Researcher: How does the starting nanobody sit on its target, a plasmid stabilization system protein from Pseudomonadota?

Target: MRLLWRPSAEEDRRAIFLYIATDNIAAAEALDDRIASCARQLLDFPGSGREGRISNTRELVIPGTRYLIVYSASQETTEIIRVLHTAQKWPPDEDSPEN

Starting design: QVQLQESGGGLVQPGGSLRLSCAASGSISSSTNVGWYRQDPGKGRELVALITPDGKRNYAGSVKGRFTISRDNAKNTVYLEMSSLKPEDTAVYYCNAWYFSGGFLLDEFWGQGTQVTVSS

Co-folded model of the target and the binder:
């Protein structure tokens, strides 16, 4: 079983870290550790998230936070697609410059 | 395009002090966050201090009370004053600058790093 991070998910983690760090570095580190820990737990429990809003994805709300992980799981691979604030619009609009 | 140049690293004994500088070429001072990271050999980078455009400062717990970040907008330079240095502060120190607009990370820049070695 392998854990893969899509570039978009790595970018999400970086942006979240920097956003939180301007208020509190320790909080930014704690959240980033929490995100990584929850993603690793999906290797053992790929079904622990709910059915995702996009076909063939799942969504796991990170306990104690307002963030969720969008992922897909196959027989040998769990792929982290995005890390989002629960208030963010998801999925993106069809007319959005983000694809 | 913004270029960041660190300076002021070197060899110092435990308990000593150093001042690191991060000079920017280009226009970063009025809306840009600046931070100092350090990287131990074989480990990831750790954010140790940052300063926001409006002068708010934050520090990692491991350096709080020993490190001071400051900003000189006239010189387009950010400083990290390090005191009471310990062997565990030995690392390559990187200057990092980033800018948000509308809640999105628009730009991020890194310097090349400066070595700090704290050794008896």
């Amino acid at each position: 079983m392998r854990l893969l991070w899509r570039p978009s998910a790595e970018e999400d983690r970086r942006a979240i870290f920097l956003y939180i760090a301007t208020d509190n570095i320790a909080a930014a580190e704690a959240l980033d550790d929490r995100i990584a820990s929850c993603a690793r737990q999906l290797l053992d429990f790929p079904g622990s998230g709910r059915e995702g809003r996009i076909s063939n994805t799942r969504e796991l709300v990170i306990p104690g936070t307002r963030y969720l992980i969008v992922y897909s799981a196959s027989q040998e691979t769990t792929e982290i697609i995005r890390v989002l604030h629960t208030a963010q619009k998801w999925p993106p609009d069809e007319d959005s410059p983000e694809n | 395009q913004v270029q960041l140049q660190e300076s002021g690293g070197g060899l110092v004994q435990p308990g000593g002090s150093l001042r690191l500088s991060c000079a920017a070429s280009g226009s970063i001072s009025s809306s840009t966050n600046v931070g100092w990271y350090r990287q131990d050999p074989g480990k990831g980078r750790e954010l140790v201090a940052l300063i926001t455009p409006d002068g708010k400062r934050n520090y990692a717990g491991s350096v709080k009370g020993r490190f001071t970040i400051s900003r000189d907008n006239a010189k387009n330079t950010v400083y990290l004053e390090m005191s009471s240095l310990k062997p565990e502060d030995t690392a390559v120190y990187y200057c990092n600058a980033w800018y948000f607009s509308g809640g999105f990370l628009l730009d991020e820049f890194w310097g090349q790093g400066t070595q700090v070695t704290v050794s008896s």

Modeller: All structures and binding outcomes here come from computation, not measurement. Numbering runs sequentially along each chain, without an antibody scheme.

The binder covers a helical stretch of the target. Its Tyr37, Asn96 and Glu108 engage target Arg14, while CDR3 residues Trp98, Phe100 and Leu105 gather around target Leu18. Framework Leu47 rests on target Phe17 and Ile25, and CDR2 covers target Ala21, Thr22, Asp23 and Ile25.

Researcher: What does Leu50Glu/Leu105Ile do to this parent sequence?

Modeller: It is predicted to bind much worse, with no reliable pose. Leu50 lies against target Ala21, Thr22 and Ile25, where burying a charge is probably costly. Ile105 may also disturb packing at target Ala15 and Leu18.

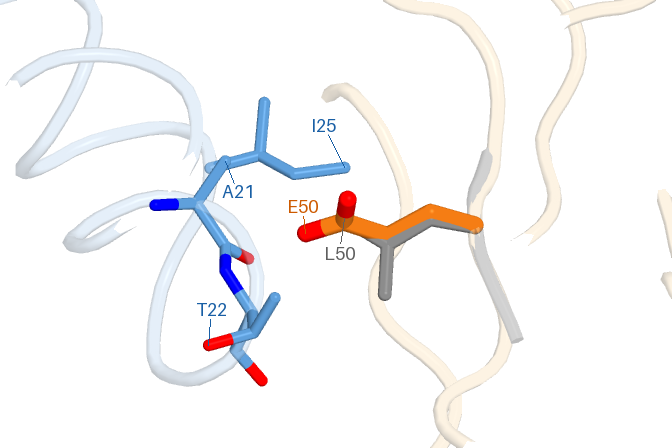
Leu50Glu overlaid on the parent's pose near Ala21, Thr22 and Ile25, with the old side chain gray, the new orange and the target blue. The close-ups each come from a single predicted structure, whose polar contacts are dashed; the text goes by what most predictions agree on, which may be fewer bonds.

Researcher: And Lys56His/Asn58Tyr/Tyr59Arg, in CDR2?

Modeller: This ranks far lower, and its placement is uncertain. The changes presumably sacrifice Lys56's salt bridge to target Asp23 and Asn58's hydrogen bonds to the backbone of target Ala21 and Thr22. Tyr59 only grazes the target.

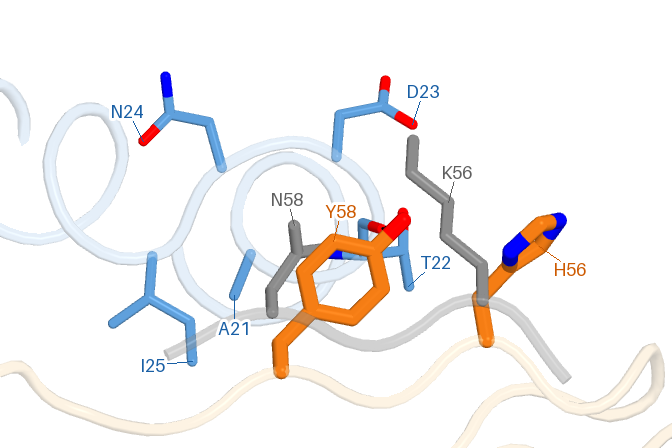
Asn58Tyr and Lys56His beside target Ala21 through Ile25.

Researcher: What about Phe100Asn/Glu108Ile, in CDR3?

Modeller: The modelled interaction gets weaker. Asn100 gives up the ring's packing against target Ala15, Leu18 and Tyr19. Uncharged Ile108 cannot keep the salt bridge to target Arg14, and Tyr37's hydrogen bond there goes too.

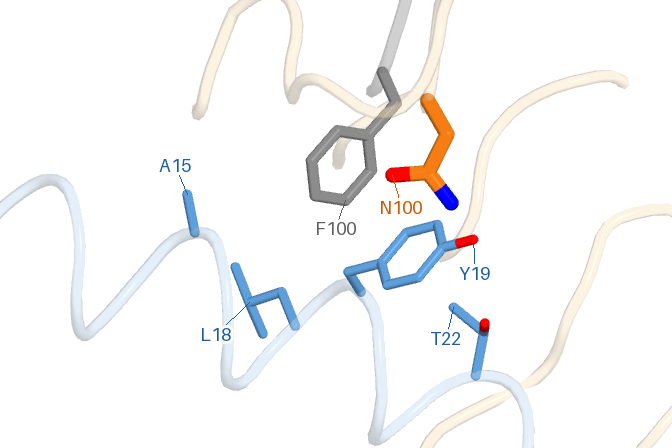
Phe100Asn near target Ala15, Leu18 and Tyr19.

Researcher: How does Asn58Tyr/Phe100Met fare?

Modeller: It is predicted to weaken binding sharply, leaving no dependable pose. Tyr58 recurs, suggesting that a bulky ring fits poorly against the target backbone, though Met100 could contribute.

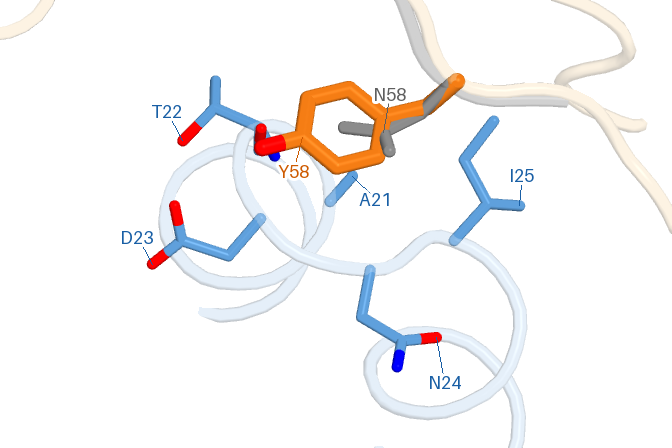
Asn58Tyr overlaid on the parent's pose beside target Ala21 through Ile25.

Researcher: And Leu50Val/Phe100Val?

Modeller: This is predicted to bind better and becomes the parent sequence. Val50 keeps target Thr22 and Ile25 but releases Ala21, while Val100 has no stable contact. Binder Glu46 no longer sits near the like-charged target Glu29, and Phe104 reaches target Glu98. Smaller side chains may let the binder settle more comfortably.

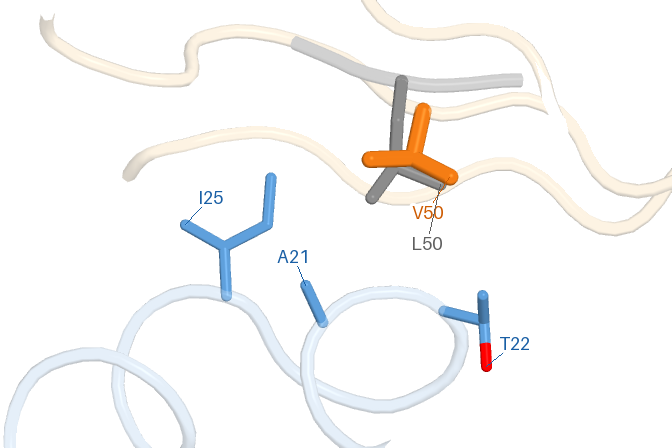
Leu50Val near target Ala21, Thr22 and Ile25.

Researcher: What happens with Thr52Lys/Trp98Phe?

Modeller: It ranks about level, so the parent stays. Phe98 covers target Leu18 and Thr22 as tryptophan does. Lys52 gains a salt bridge to target Asp23 while Lys56 loses its own, apparently an even trade.

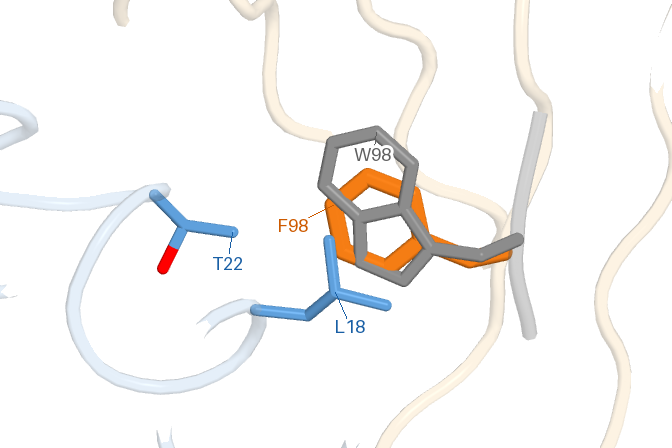
Trp98Phe against target Leu18 and Thr22.

Researcher: And Val50Gln/Asn58Asp?

Modeller: Predicted binding is much worse, with no trustworthy pose. Gln50 would bring a polar group against target Ile25. Asp58 cannot donate asparagine's hydrogen bond to the backbone of target Thr22, and may repel nearby Asp23.

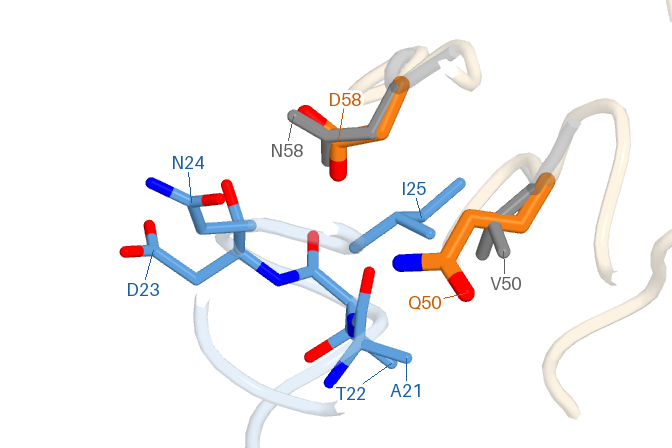
Asn58Asp and Val50Gln overlaid on the parent's pose near target Ala21 through Ile25.

Researcher: What of Lys56His/Asn96Trp/Gly102Leu?

Modeller: That step is predicted to impair binding. His56 drops the salt bridge to target Asp23, and Leu102 finds no partner. Trp96 leans on target Arg14 and Leu18, but the hydrogen bonds from Asn96 and Tyr37 to Arg14 vanish. The added packing seems insufficient compensation.

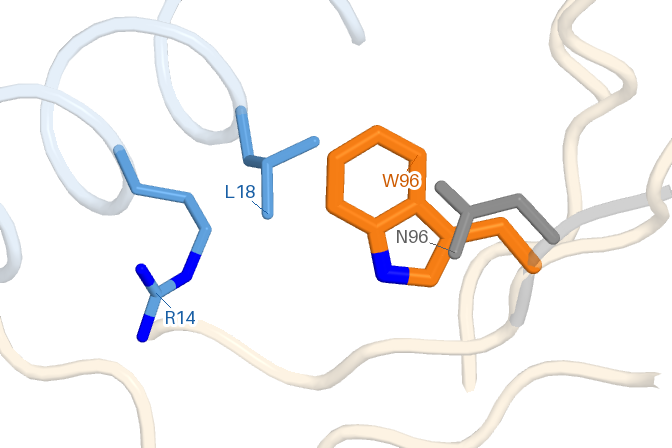
Asn96Trp near target Arg14 and Leu18.

Researcher: How about Trp98Leu/Gly103Arg/Leu105Ile?

Modeller: It ranks lower. Arg103 reaches target Tyr19 and His85, but Leu98 loses target Thr22 and Ile105 loses target Leu18. Thinner coverage of the helix probably outweighs the gain.

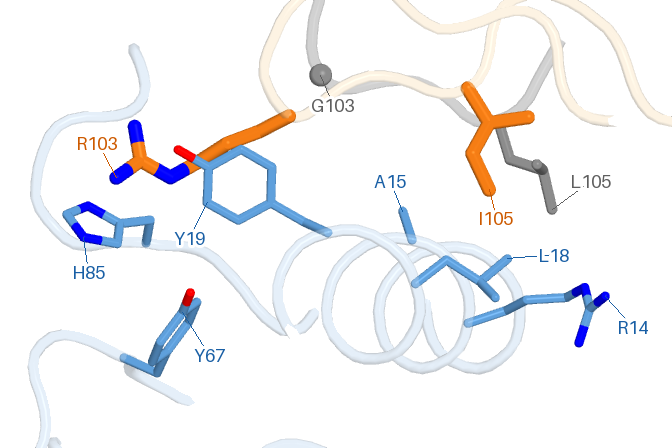
Leu105Ile and Gly103Arg among target Arg14, Ala15, Leu18, Tyr19 and His85.

Researcher: And Trp98Ile/Gly102Phe?

Modeller: The modelled interaction gets far weaker. Ile98 trades target Thr22 for Ala15, while Phe102 makes no lasting contact. The binder shifts, breaking Tyr37's hydrogen bond to target Arg14 and Asn58's to Thr22. A ring at 98 may help hold it in register.

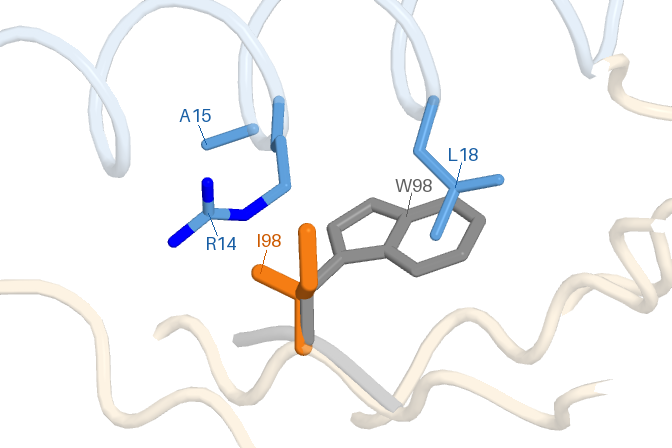
Trp98Ile near target Arg14, Ala15 and Leu18, with the old binder overlaid on the new pose.

Researcher: What does Thr32Asn/Gly103Trp do?

Modeller: It is predicted to strengthen binding and becomes the parent sequence. Where glycine only skims target Ala15, Trp103 lays its broad ring against target His85, Ala87 and Gln88. That extra surface is the likelier cause, since CDR1 position 32 has no steady contact either way, but the changes come together.

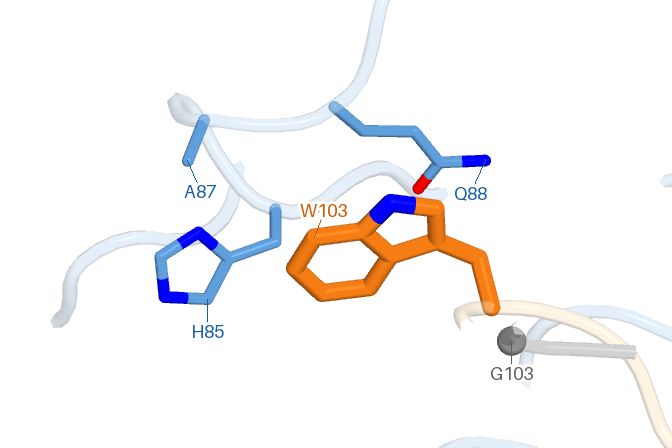
Gly103Trp against target His85, Ala87 and Gln88.

Researcher: And Thr52Lys/Trp98Phe/Phe104Val?

Modeller: Predicted binding is essentially unchanged, and the parent stays. Phe98 again holds target Leu18 and Thr22, and Lys52 pairs with target Asp23, while Asn96 loses its bond to target Arg14. Position 104 is marginal to the interface with either residue.

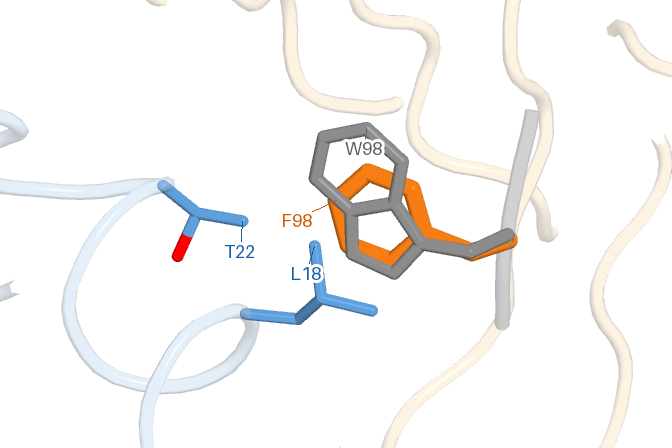
Trp98Phe beside target Leu18 and Thr22.

Researcher: What about Pro53Thr/Trp98Phe/Val100Ile?

Modeller: This ranks higher and is the new parent sequence. Ile100 settles onto target Leu18 and Tyr19, which valine merely brushes, plausibly explaining the gain. Phe98 preserves the ring's contacts, although Asn96 releases target Arg14. Thr53 has no stable target contact but could affect CDR2's shape.

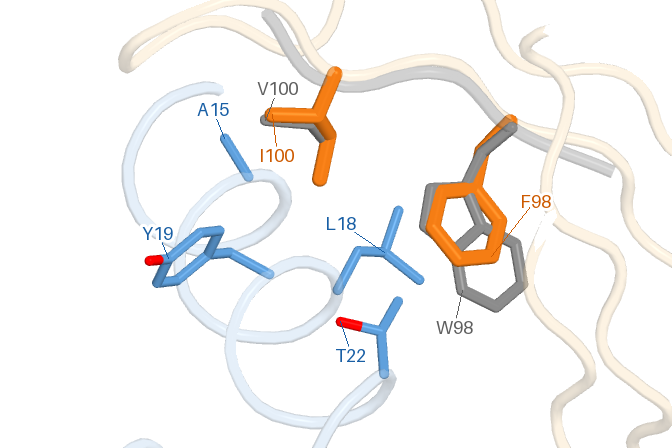
Trp98Phe and Val100Ile near target Leu18, Tyr19 and Thr22.

Researcher: And Thr52Ala/Phe98Leu?

Modeller: It is predicted to bind far worse. Ala52 still touches target Thr22, but Leu98 reaches only Leu18. The pose moves, separating Tyr37 from target Arg14 and Val50 from Ile25, much as with the earlier isoleucine at 98.

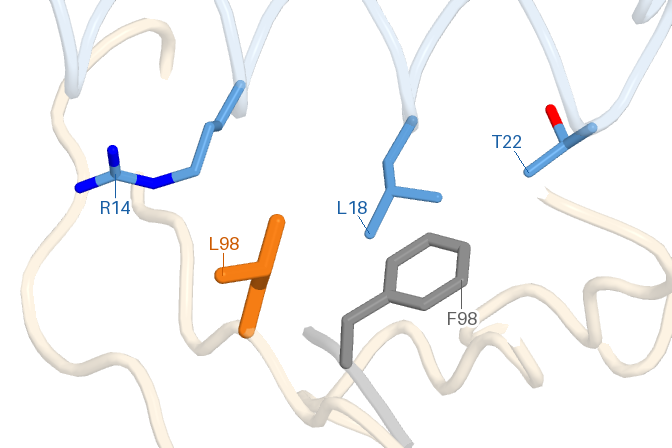
Phe98Leu near target Arg14, Leu18 and Thr22.

Researcher: How does Asn58Gly/Tyr59Met/Glu108Trp compare?

Modeller: It ranks much lower. Gly58 loses the hydrogen bond to target Thr22 and most of the packing nearby, while Met59 stays peripheral. Trp108 lies against target Arg14 and Leu18, but the salt bridge and Tyr37's hydrogen bond are gone. Both ends of the interface probably suffer.

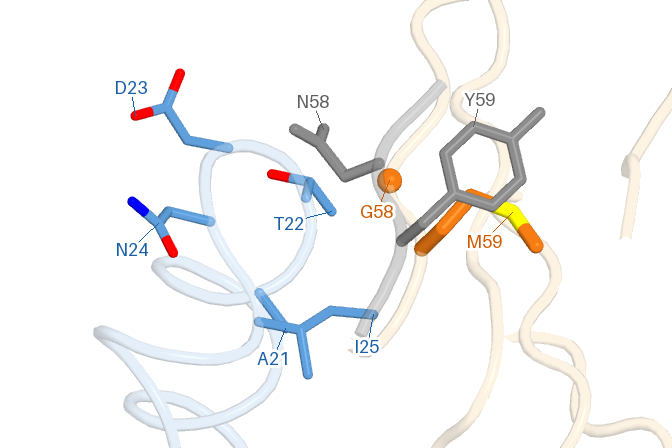
Asn58Gly and Tyr59Met beside target Ala21 through Ile25.

Researcher: And Phe98Ile/Leu105Phe/Glu108Ser?

Modeller: The step is predicted to impair binding severely, and no convincing pose emerges. It removes the ring over target Thr22, enlarges the residue against target Ala15 and takes away Arg14's charged partner. Any of these could be responsible.

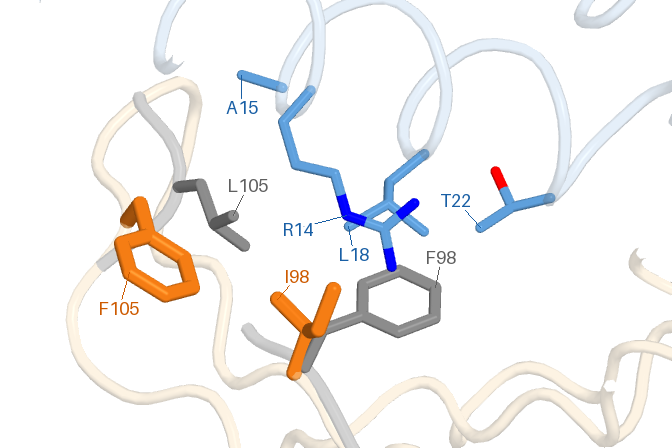
Leu105Phe and Phe98Ile overlaid on the parent's pose near target Arg14, Ala15, Leu18 and Thr22.

Researcher: What happens with Asn58Lys/Tyr59Asp?

Modeller: The modelled interaction holds roughly steady, so the parent is kept. Lys58 retains packing against target Asp23 and Ile25, while Lys56 takes over the hydrogen bond to Thr22's backbone, perhaps offsetting the loss of asparagine. Asp59 remains at the fringe.

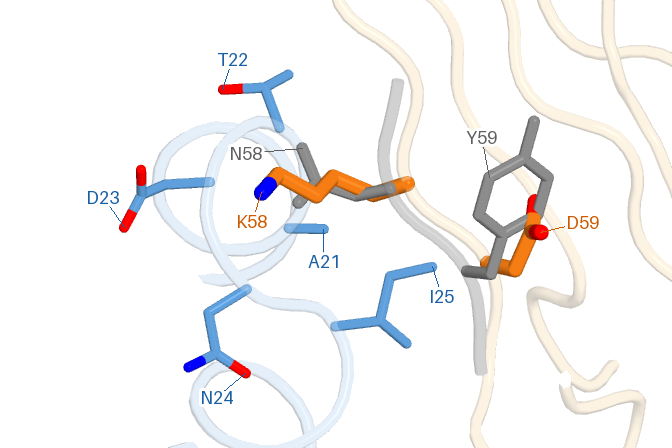
Asn58Lys and Tyr59Asp beside target Ala21 through Ile25.

Researcher: And Thr52Arg/Leu105Tyr?

Modeller: It is predicted to weaken binding. Arg52 adds a salt bridge to target Asp23, but Tyr105 abandons leucine's contacts with target Arg14, Ala15 and Leu18. Binder Phe104 moves onto the helix, seemingly without making up the difference.

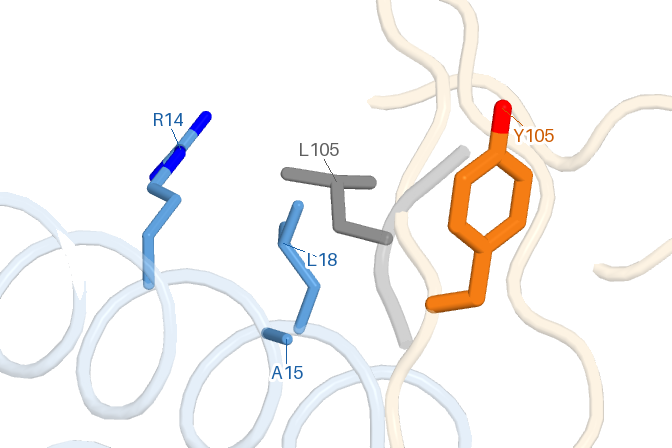
Leu105Tyr near target Arg14, Ala15 and Leu18.

Researcher: What about Phe98Leu/Leu105Ile?

Modeller: This ranks far lower. Leu98 again misses target Thr22, and Ile105 again misses Leu18. Binder Val50, Ile100 and Trp103 also shed contacts, suggesting that these conservative changes loosen the wider interface.

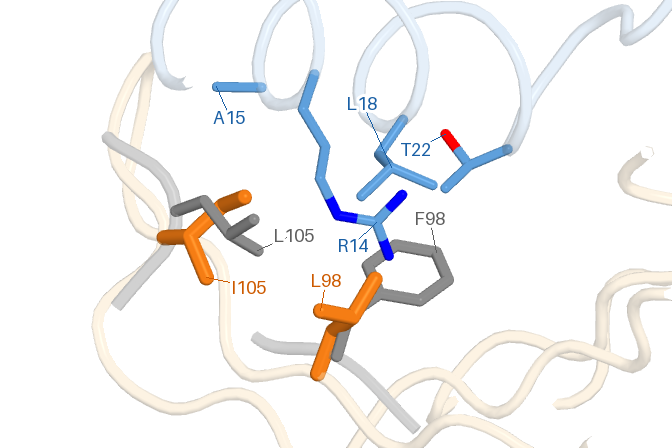
Leu105Ile and Phe98Leu near target Arg14, Ala15, Leu18 and Thr22.

Researcher: Which design ranks highest overall?

Modeller: The one carrying Thr32Asn/Leu50Val/Pro53Thr/Trp98Phe/Phe100Ile/Gly103Trp. It is predicted to bind far better than the start, with a confidently modelled interface.

Final design: QVQLQESGGGLVQPGGSLRLSCAASGSISSSNNVGWYRQDPGKGRELVAVITTDGKRNYAGSVKGRFTISRDNAKNTVYLEMSSLKPEDTAVYYCNAFYISGWFLLDEFWGQGTQVTVSS

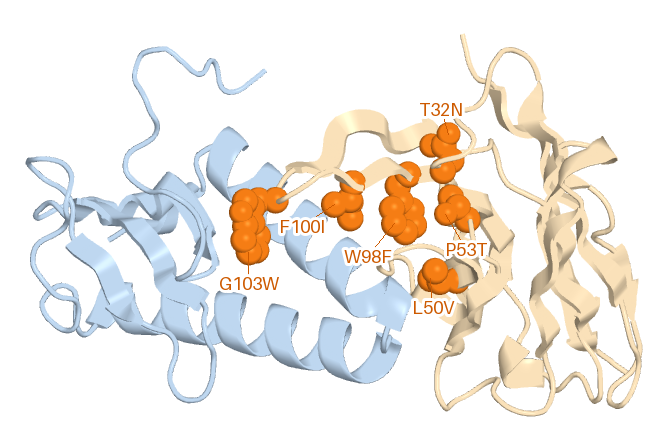
The final complex, with the target pale blue, the binder pale orange and side chains differing from the start as orange spheres.

Researcher: What does this target want from a binder?

Modeller: The predictions favor close hydrophobic coverage of the helix around target Leu18: an aromatic ring at binder position 98 that also reaches Thr22, isoleucine at 100 and leucine at 105. Leu47 and a compact Val50 cover target Ile25, and Trp103 extends the interface to target His85, Ala87 and Gln88.

They also favor polar anchors at both ends, with Glu108 and Tyr37 holding target Arg14 and Asn58 bonding to Thr22's backbone. Lysine at 58 appears tolerable, whereas an extra salt bridge from 52 to target Asp23 brings no evident gain.

Designs rank lower when they have a polar residue at 50, tyrosine, aspartate or glycine at 58, leucine or isoleucine at 98, or a replacement for Leu105 or Glu108. Because those changes always come in combination, each preference is an inference, but the predictions favor avoiding them.